# Mutating a nanobody against a GAF domain-containing protein

The target was a GAF domain-containing protein from Actinomycetes: MTTHPALRAALLDEELRVALARLGERVVGIERVGSMIRLPMASPDGGRVFLQLDGTGFDAEPFGLSVTEEDGAAAALERWPSGLAHSVHPVLGRPFACIRGCAEYYVHPSHLQEQWDTVRNTLRLAELLDHALRKAGRP

The starting nanobody, numbered sequentially along its chain: EVQLVESGGGLVQTGGSLRLSCTASGSISNFRFMGWYRQVPGTQYELVAGITAGGKTLYEDSVKGRFTISRDNAKNTLYLQMNSLKPEDTGMYYCAGLRYSPVDASWGQGTQVTVSS

Predicted structure:
């Protein structure tokens, strides 16, 4: 339904507004860049990485969730915030976090019969960020 | 929408073999993942075997060495060769595939496999 870029941007900005209101200081530095929502986070090695929520198909499709370097390149597994990712995705071939409501969850062979539509209206940006932050030890 | 139709199920004795086929109504070259799932009534679906677009295979531990998944893109068909069958392999076998969208998995209607002792 939300295929026009301007409509997608408005939808993502509303999701961001709700997330800021609910999570406050836990999401300091969060911003939208195009269809991406990015939150700076600490890497285990003391550097900085970004939790990235890819909203390109939202909300016809779930957000993608990954960790990137500042320039947007995929971050290696050891650069991910501790607790957030533990493995390489068997289909996508890259590090992932297994979080219900995110695209990587539904493309995983173990969850292929689960339907995102059942959680579309409840597992929105704020809920996904809260879950990811808790996994990364930032409750 | 790509439709998937399974065939090749049936009744077989322990130790026997079956070959399942899953024929797609369109190209399977765009599937990033295809797999065979089985269900015993009253249980969740279990991934039996899968294959990625790049040819990487995945197998449930209980079937390793006995089952072989393969795909033939020219025939738009996914196969499961099932050897050394055991009664525990009894179930409804479904073909499933995932193209680009995480919300659009395709599923077949299933083919019954029954392994008698």
């Amino acid at each position: 339904m939300t295929t026009h870029p301007a409509l997608r941007a408005a939808l993502l900005d509303e999701e961001l507004r709700v997330a800021l209101a609910r999570l406050g200081e836990r999401v300091v530095g969060i911003e939208r860049v195009g269809s991406m929502i990015r939150l700076p986070m600490a890497s285990p090695d003391g550097g900085r990485v970004f939790l990235q929520l890819d909203g390109t198909g939202f909300d016809a499709e779930p957000f993608g969730l990954s960790v990137t370097e500042e320039d947007g390149a995929a971050a290696a597994l050891e650069r991910w915030p501790s607790g957030l990712a533990h493995s390489v995705h068997p289909v996508l071939g890259r590090p992932f976090a297994c979080i219900r409501g995110c695209a990587e969850y539904y493309v995983h062979p173990s969850h292929l019969q689960e339907q995102w539509d059942t959680v579309r209206n409840t597992l929105r940006l704020a809920e996904l960020l809260d879950h990811a932050l808790r996994k990364a030890g930032r409750p | 929408e790509v439709q998937l139709v399974e065939s090749g199920g049936g009744l077989v004795q322990t130790g026997g073999s079956l070959r399942l086929s899953c024929t797609a109504s369109g190209s399977i070259s765009n599937f990033r993942f295809m797999g065979w799932y089985r269900q015993v009534p009253g249980t969740q679906y279990e991934l039996v075997a899968g294959i990625t677009a790049g040819g990487k295979t995945l197998y449930e531990d209980s079937v390793k060495g006995r089952f072989t998944i393969s795909r033939d893109n020219a025939k738009n068909t996914l196969y499961l060769q099932m050897n050394s069958l055991k009664p525990e392999d009894t179930g409804m076998y479904y073909c499933a595939g995932l193209r680009y969208s995480p919300v659009d998995a395709s599923w077949g209607q299933g083919t019954q496999v029954t392994v008698s002792s």

All structures and binding effects here were computed rather than measured, and the predictions may be mistaken.

## 1. Arg32→Gln

Arg32→Gln, in the nanobody's CDR1, gave a better predicted binder. The arginine had rested against target Val91, whereas glutamine only grazed Val91, Leu92 and Val107. The binder's Tyr37 also gained contact with target Pro109. This patch is hydrophobic, so a shorter, neutral side chain may have suited it better than a charged one. The candidate became the parent sequence, the basis for further mutation.

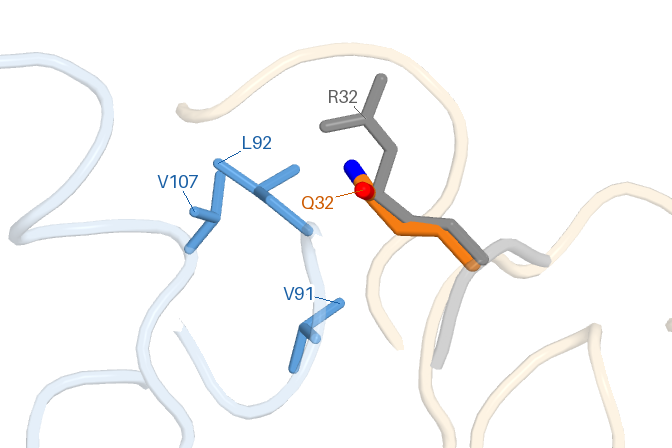
Arg32→Gln beside target Val91, Leu92 and Val107, with the old side chain in gray, the new one in orange and target residues in blue. These views use one predicted model apiece and draw its polar contacts as dashes; the discussion ignores those that don't recur across predictions.

## 2. Leu98→Ile

Predicted affinity rose with Leu98→Ile in CDR3. Both side chains lay against target Val107, in a helix, and Leu112, in a loop, so the contacts alone did not explain the gain. Isoleucine is similarly hydrophobic but branches closer to the backbone, which may have improved the fit or steadied CDR3. The mutation was carried forward.

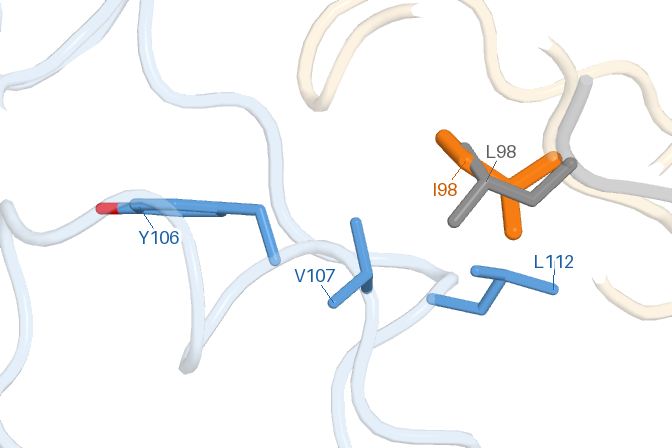
Leu98→Ile with target Tyr106, Val107 and Leu112.

## 3. Pro102→Arg/Asp104→Arg

With Pro102→Arg/Asp104→Arg, both in CDR3, the candidate was expected to be a stronger binder. Asp104 had made no lasting contact. Arg104 formed salt bridges with target Glu61 and Asp117 and a hydrogen bond to the backbone of Ala60, although it also approached the target's positively charged Arg120.

Pro102 had sat against target Pro62 and Ala103, while Arg102 only brushed Val107. The binder's Val103 took over the proline's contacts, and its Ser101 lost a hydrogen bond to target Glu61. Charge pairing was a plausible source of the gain, but the two mutations could not be separated here. Both entered the parent sequence.

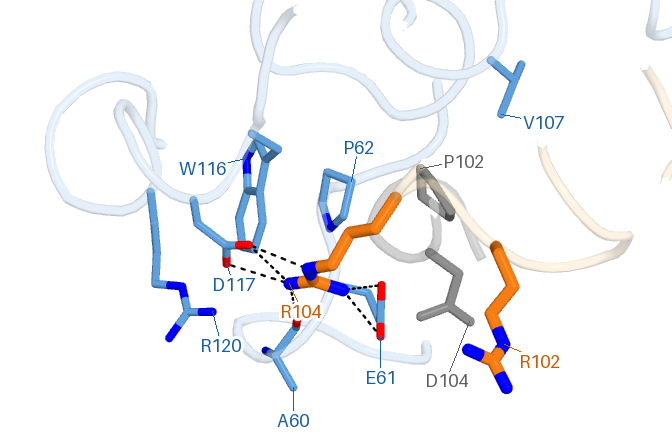
Pro102→Arg/Asp104→Arg among target Ala60, Glu61, Pro62, Val107, Trp116, Asp117 and Arg120.

## 4. Thr57→Ala/Val103→Thr

Thr57→Ala/Val103→Thr left predicted affinity about the same. Position 57, in CDR2, had no steady contact with either side chain. In CDR3, Thr103 kept valine's contacts with target Pro62 and Ala103, reached Tyr106, and formed side-chain and backbone hydrogen bonds with Glu61. Two hydrogen bonds from the binder's framework disappeared, Tyr45 to target Gln113 and Trp107 to the backbone of target Leu112. Neither mutation was kept.

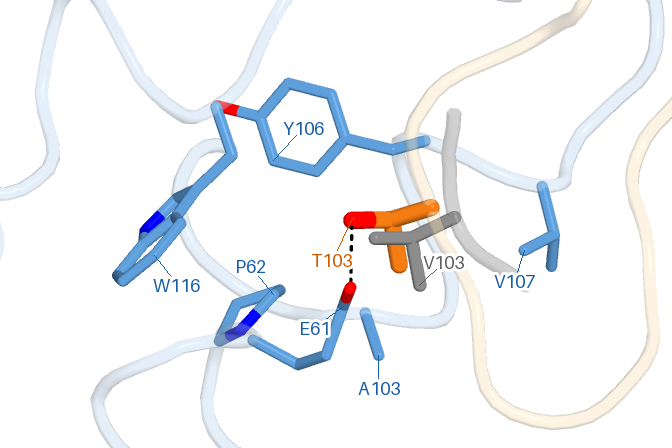
Val103→Thr with target Glu61, Pro62, Ala103, Tyr106, Val107 and Trp116.

## 5. Ala96→Gln/Arg104→Pro

The CDR3 pair Ala96→Gln/Arg104→Pro made a far poorer predicted binder. No reliable bound arrangement emerged, so the new contacts were unknown. Ala96 had lightly touched target Leu112, and glutamine may have been too large there. Proline could not reproduce Arg104's salt bridges to target Glu61 and Asp117, and would also constrain the backbone. Either mutation could have been responsible, and both were discarded.

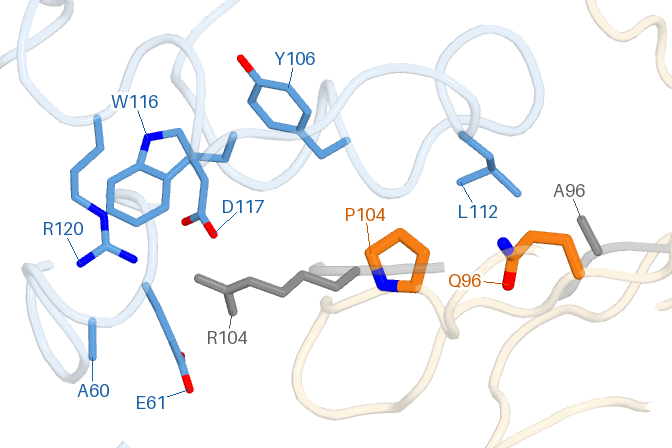
Ala96→Gln/Arg104→Pro with target Ala60, Glu61, Tyr106, Leu112, Trp116, Asp117 and Arg120.

## 6. Phe33→Leu

Predicted affinity fell sharply with Phe33→Leu in CDR1. Leucine met the same target residues as phenylalanine, Val91, Pro109 and Leu112, and the binder's Leu47 gained contact with Pro109. Touching the same neighbors need not mean fitting them equally well, however. A broad, flat ring probably covered this hydrophobic surface more completely than a smaller, branched side chain could. The parent sequence retained Phe33.

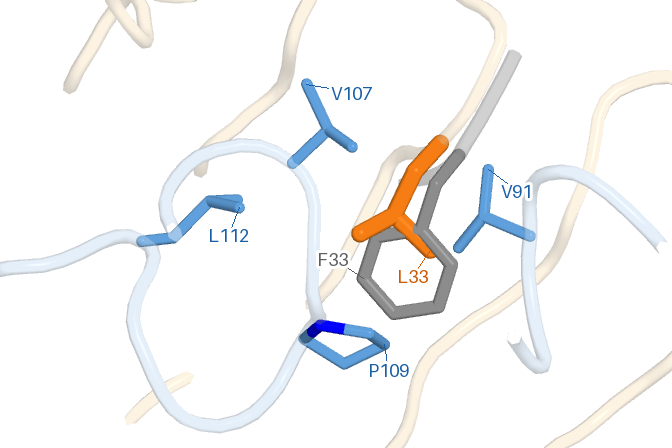
Phe33→Leu with target Val91, Val107, Pro109 and Leu112.

## 7. Val103→Thr

On its own, Val103→Thr produced a comparable predicted binder. Threonine again added two hydrogen bonds with target Glu61 and contact with Tyr106, while staying against Pro62 and Ala103. This time no framework bonds were lost, so their loss could not explain why threonine brought no gain. Polar groups give up bonds to water when they enter an interface, and that cost may have offset the new interactions. Valine stayed.

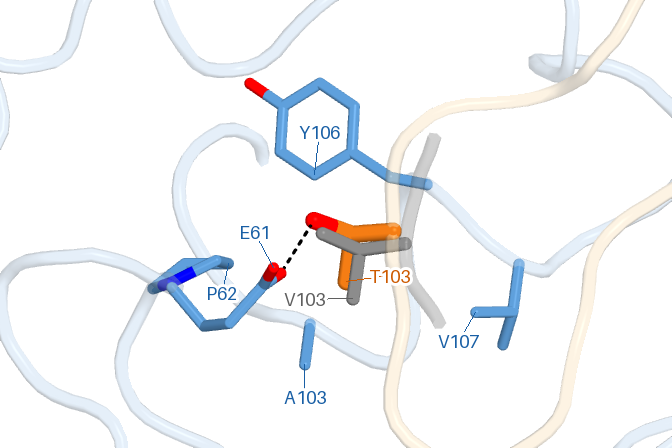
Val103→Thr beside target Glu61, Pro62, Ala103, Tyr106 and Val107.

## 8. Phe33→Tyr/Ala105→Asp

The candidate carrying Phe33→Tyr/Ala105→Asp was expected to be a much weaker binder. Tyr33 preserved the ring's contacts with target Val91, Pro109 and Leu112. In CDR3, Asp105 lay against target Leu112 as alanine had, but this put a larger, charged group beside a hydrophobic one, which is generally costly. The binder's Tyr45 and Trp107 also lost their hydrogen bonds to the target. This comparison alone could not assign the decline to either mutation, and the pair was dropped.

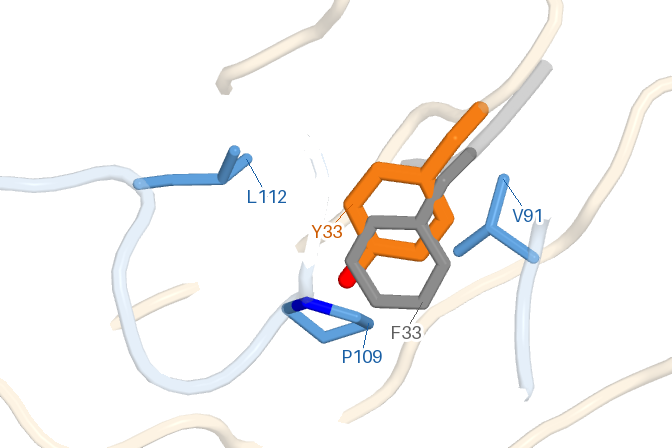
Phe33→Tyr with target Val91, Pro109 and Leu112.

## 9. Lys56→Asn

Lys56→Asn, in CDR2, had little effect on predicted affinity. Lysine had only skimmed target Pro90, and the shorter asparagine made no persistent contact. Neither that light touch nor the positive charge seemed to contribute much at this edge of the interface. The parent sequence was unchanged.

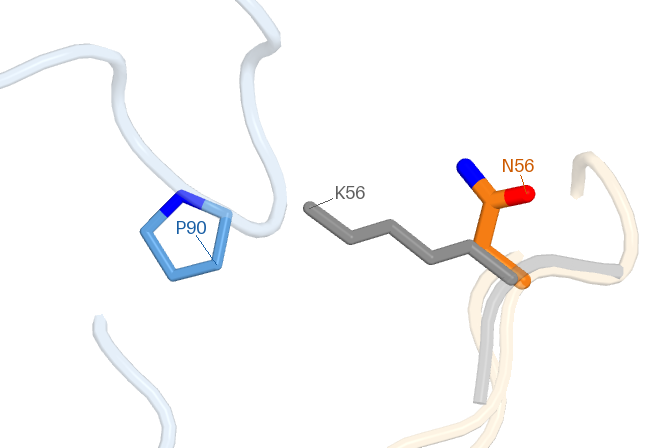
Lys56→Asn near target Pro90.

## 10. Arg104→Glu

Predicted affinity was lower after the charge reversal Arg104→Glu. Arginine's salt bridges with target Glu61 and Asp117 vanished, as did its hydrogen bond to the Ala60 backbone, and glutamate found no stable partner. The two target acids presumably mattered more than nearby Arg120, making a positive side chain the better match. This single mutation supported a role for Arg104 in the gain of candidate 3, and arginine was retained.

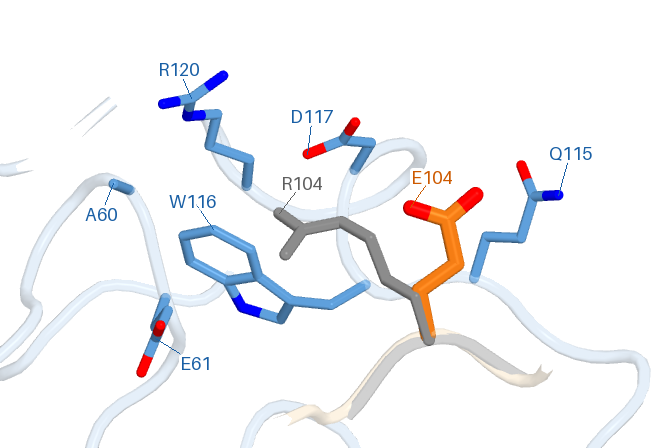
Arg104→Glu among target Ala60, Glu61, Gln115, Trp116, Asp117 and Arg120.

## 11. Ala96→Met

Ala96→Met caused predicted affinity to fall steeply. Alanine had just reached target Leu112, but with methionine the complex could not be modelled with confidence. Polar glutamine in candidate 5 and now hydrophobic methionine had both accompanied this result, suggesting a limit on size at the base of CDR3. A light contact evidently need not mean spare room. Ala96 stayed in place.

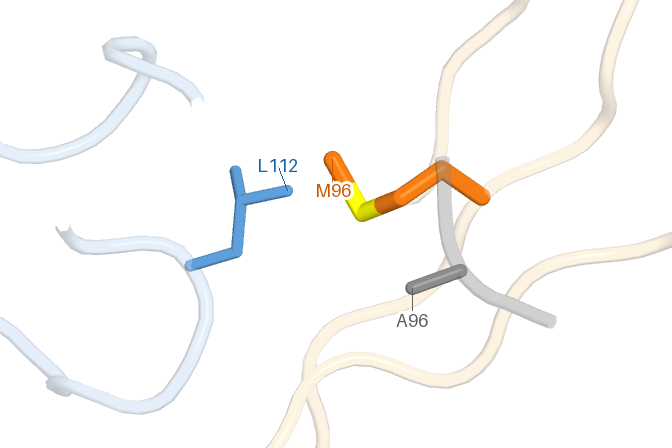
Ala96→Met beside target Leu112.

## 12. Leu58→Tyr

In CDR2, Leu58→Tyr yielded a poorer predicted binder. Leucine had made glancing contact with target Pro90 and Pro109. Tyrosine pressed against Pro90 and formed a hydrogen bond to its backbone, but no longer touched Pro109. The closer engagement with Pro90 offered no clear explanation for the decline, and the mutation was not adopted.

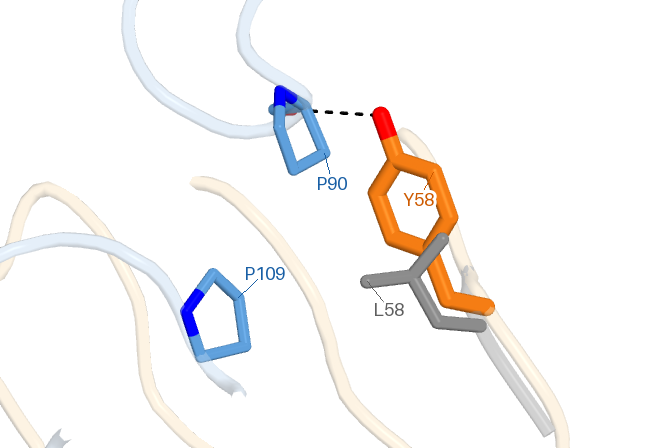
Leu58→Tyr with target Pro90 and Pro109.

## 13. Phe33→Tyr

With Phe33→Tyr alone, predicted affinity was essentially unchanged. The ring still covered target Val91, Pro109 and Leu112, although the binder's Trp107 lost its hydrogen bond to the Leu112 backbone. Set beside the leucine result, this suggested that the aromatic ring mattered and an added hydroxyl was tolerated. It also pointed to Asp105, alone or in combination with Tyr33, as the difficulty in candidate 8. The parent sequence kept phenylalanine.

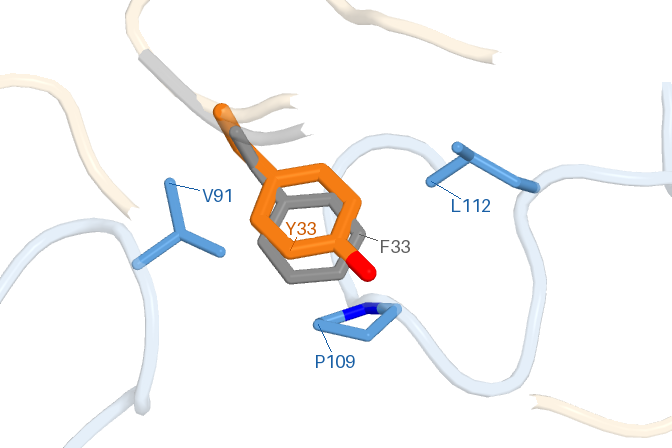
Phe33→Tyr against target Val91, Pro109 and Leu112.

## 14. Ala105→Val

Ala105→Val was expected to make a weaker binder. Valine, like alanine, contacted target Leu112, but the binder's Trp107 lost its hydrogen bond to that residue. Elsewhere, the binder's Leu58 settled against target Pro90, and its Val103 gained a backbone hydrogen bond to target Glu61 and contact with Tyr106.

The same Trp107 bond had been lost harmlessly in candidate 13, so it was an unlikely sole cause. Since both valine and aspartate are larger than alanine, crowding at position 105 was a more consistent reading. Alanine was kept.

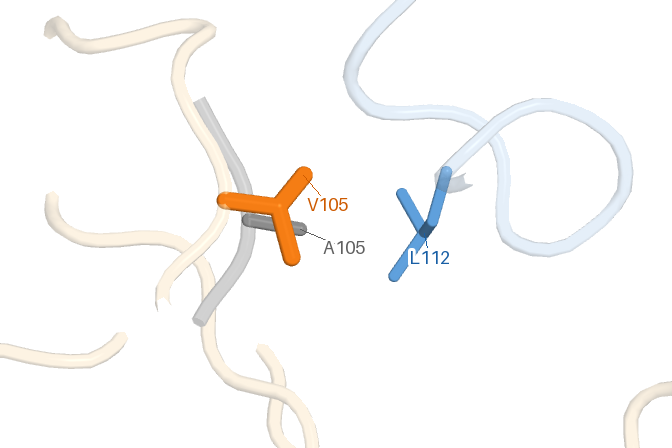
Ala105→Val next to target Leu112.

## 15. Phe33→Ile

Predicted affinity was far lower with Phe33→Ile. Isoleucine touched target Val91 and Pro109 but no longer reached Leu112. The binder's Leu47 gained contact with Pro109, while its Tyr45 and Trp107 lost their hydrogen bonds to the target. Because leucine had reached Leu112 and still fared badly, the missing aromatic ring was the likelier shared cause. The mutation was rejected.

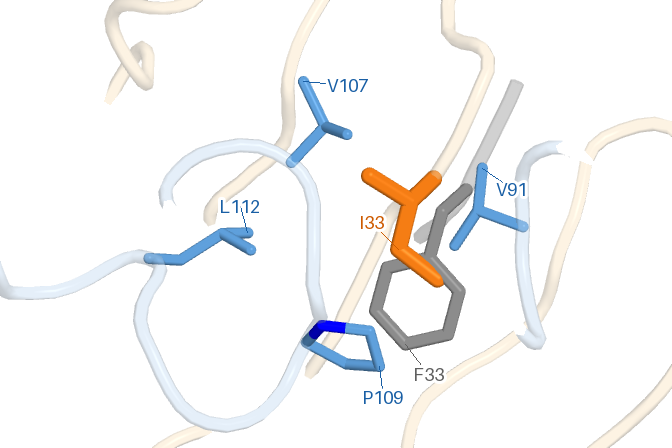
Phe33→Ile with target Val91, Val107, Pro109 and Leu112.

## 16. Phe33→Ser/Val103→Leu

Combining Phe33→Ser/Val103→Leu gave a much poorer predicted binder, with no dependable model of the complex. Small, polar serine removed the ring that had spanned target Val91, Pro109 and Leu112, which could have been enough given the earlier results. Leucine added bulk where valine had met target Pro62 and Ala103, but its own effect remained unknown. Neither was carried forward.

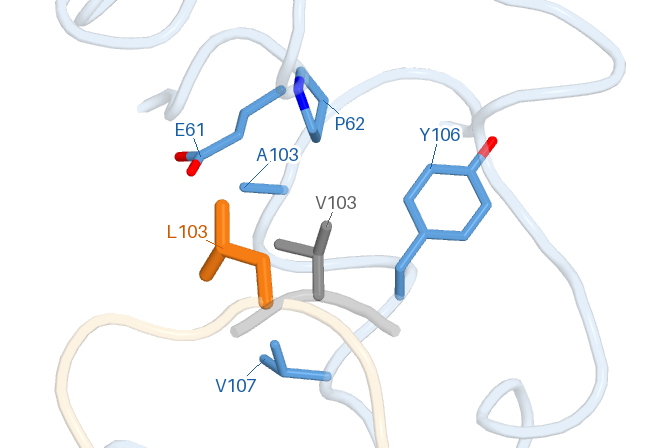
Val103→Leu with target Glu61, Pro62, Ala103, Tyr106 and Val107.

## 17. Lys56→Arg/Val103→Thr

Predicted affinity held roughly level with Lys56→Arg/Val103→Thr. Where lysine had only grazed target Pro90, arginine formed a hydrogen bond to its backbone, and the binder's Leu58 also moved into contact with Pro90. Thr103 once more bonded to target Glu61 and lay against Pro62, Ala103 and Tyr106. The extra hydrogen bonds brought no clear benefit, so the parent sequence stood.

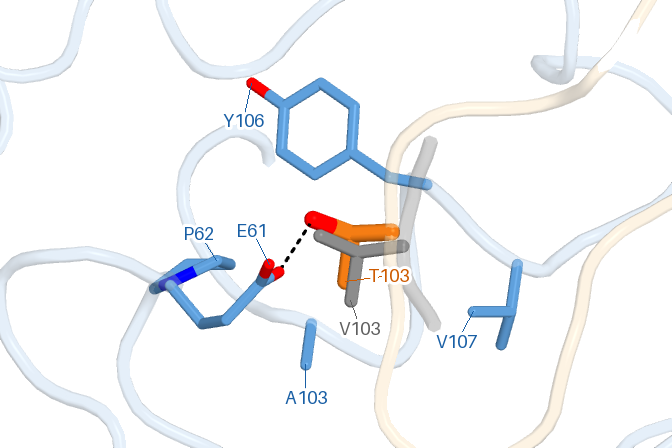
Val103→Thr among target Glu61, Pro62, Ala103, Tyr106 and Val107.

## The resulting design

The best design was candidate 3, carrying Arg32→Gln/Leu98→Ile/Pro102→Arg/Asp104→Arg. Its predicted affinity was far higher than that of the starting nanobody, and its interface was modelled with confidence.

Its sequence was: EVQLVESGGGLVQTGGSLRLSCTASGSISNFQFMGWYRQVPGTQYELVAGITAGGKTLYEDSVKGRFTISRDNAKNTLYLQMNSLKPEDTGMYYCAGIRYSRVRASWGQGTQVTVSS

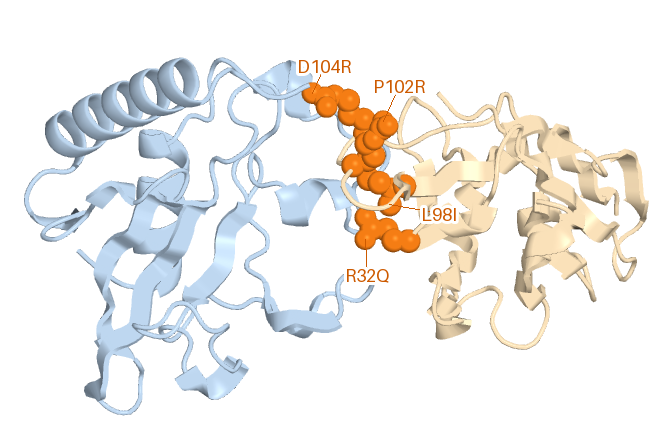
The whole final complex, with the target in pale blue, the binder in pale orange and side chains that differ from the start as orange spheres.

## What the predictions favored against this target

The predictions favored close-fitting cover for the hydrophobic surface formed by target Val91, Val107, Pro109 and Leu112. On the binder, this meant an aromatic ring at 33, either phenylalanine or tyrosine, with isoleucine preferred to leucine at 98 and neutral glutamine to arginine at 32. The framework residues Tyr37, Tyr45 and Trp107, which were never mutated, added packing and hydrogen bonds along target Pro109, Leu112 and Gln113.

Beside that surface, the predictions favored arginine at binder position 104, pairing with target Glu61 and Asp117. Valine or threonine served equally at binder position 103, against target Pro62 and Ala103. Position 56 tolerated the changes tried, while the separate contribution of Arg102 was never established.

The binder changes to avoid, by these predictions, were loss of the ring at 33, a negative charge at 104, tyrosine at 58, and side chains larger than alanine at 96 or 105. Extra hydrogen bonds alone did not reliably raise predicted affinity, and shape and charge matching appeared to matter more.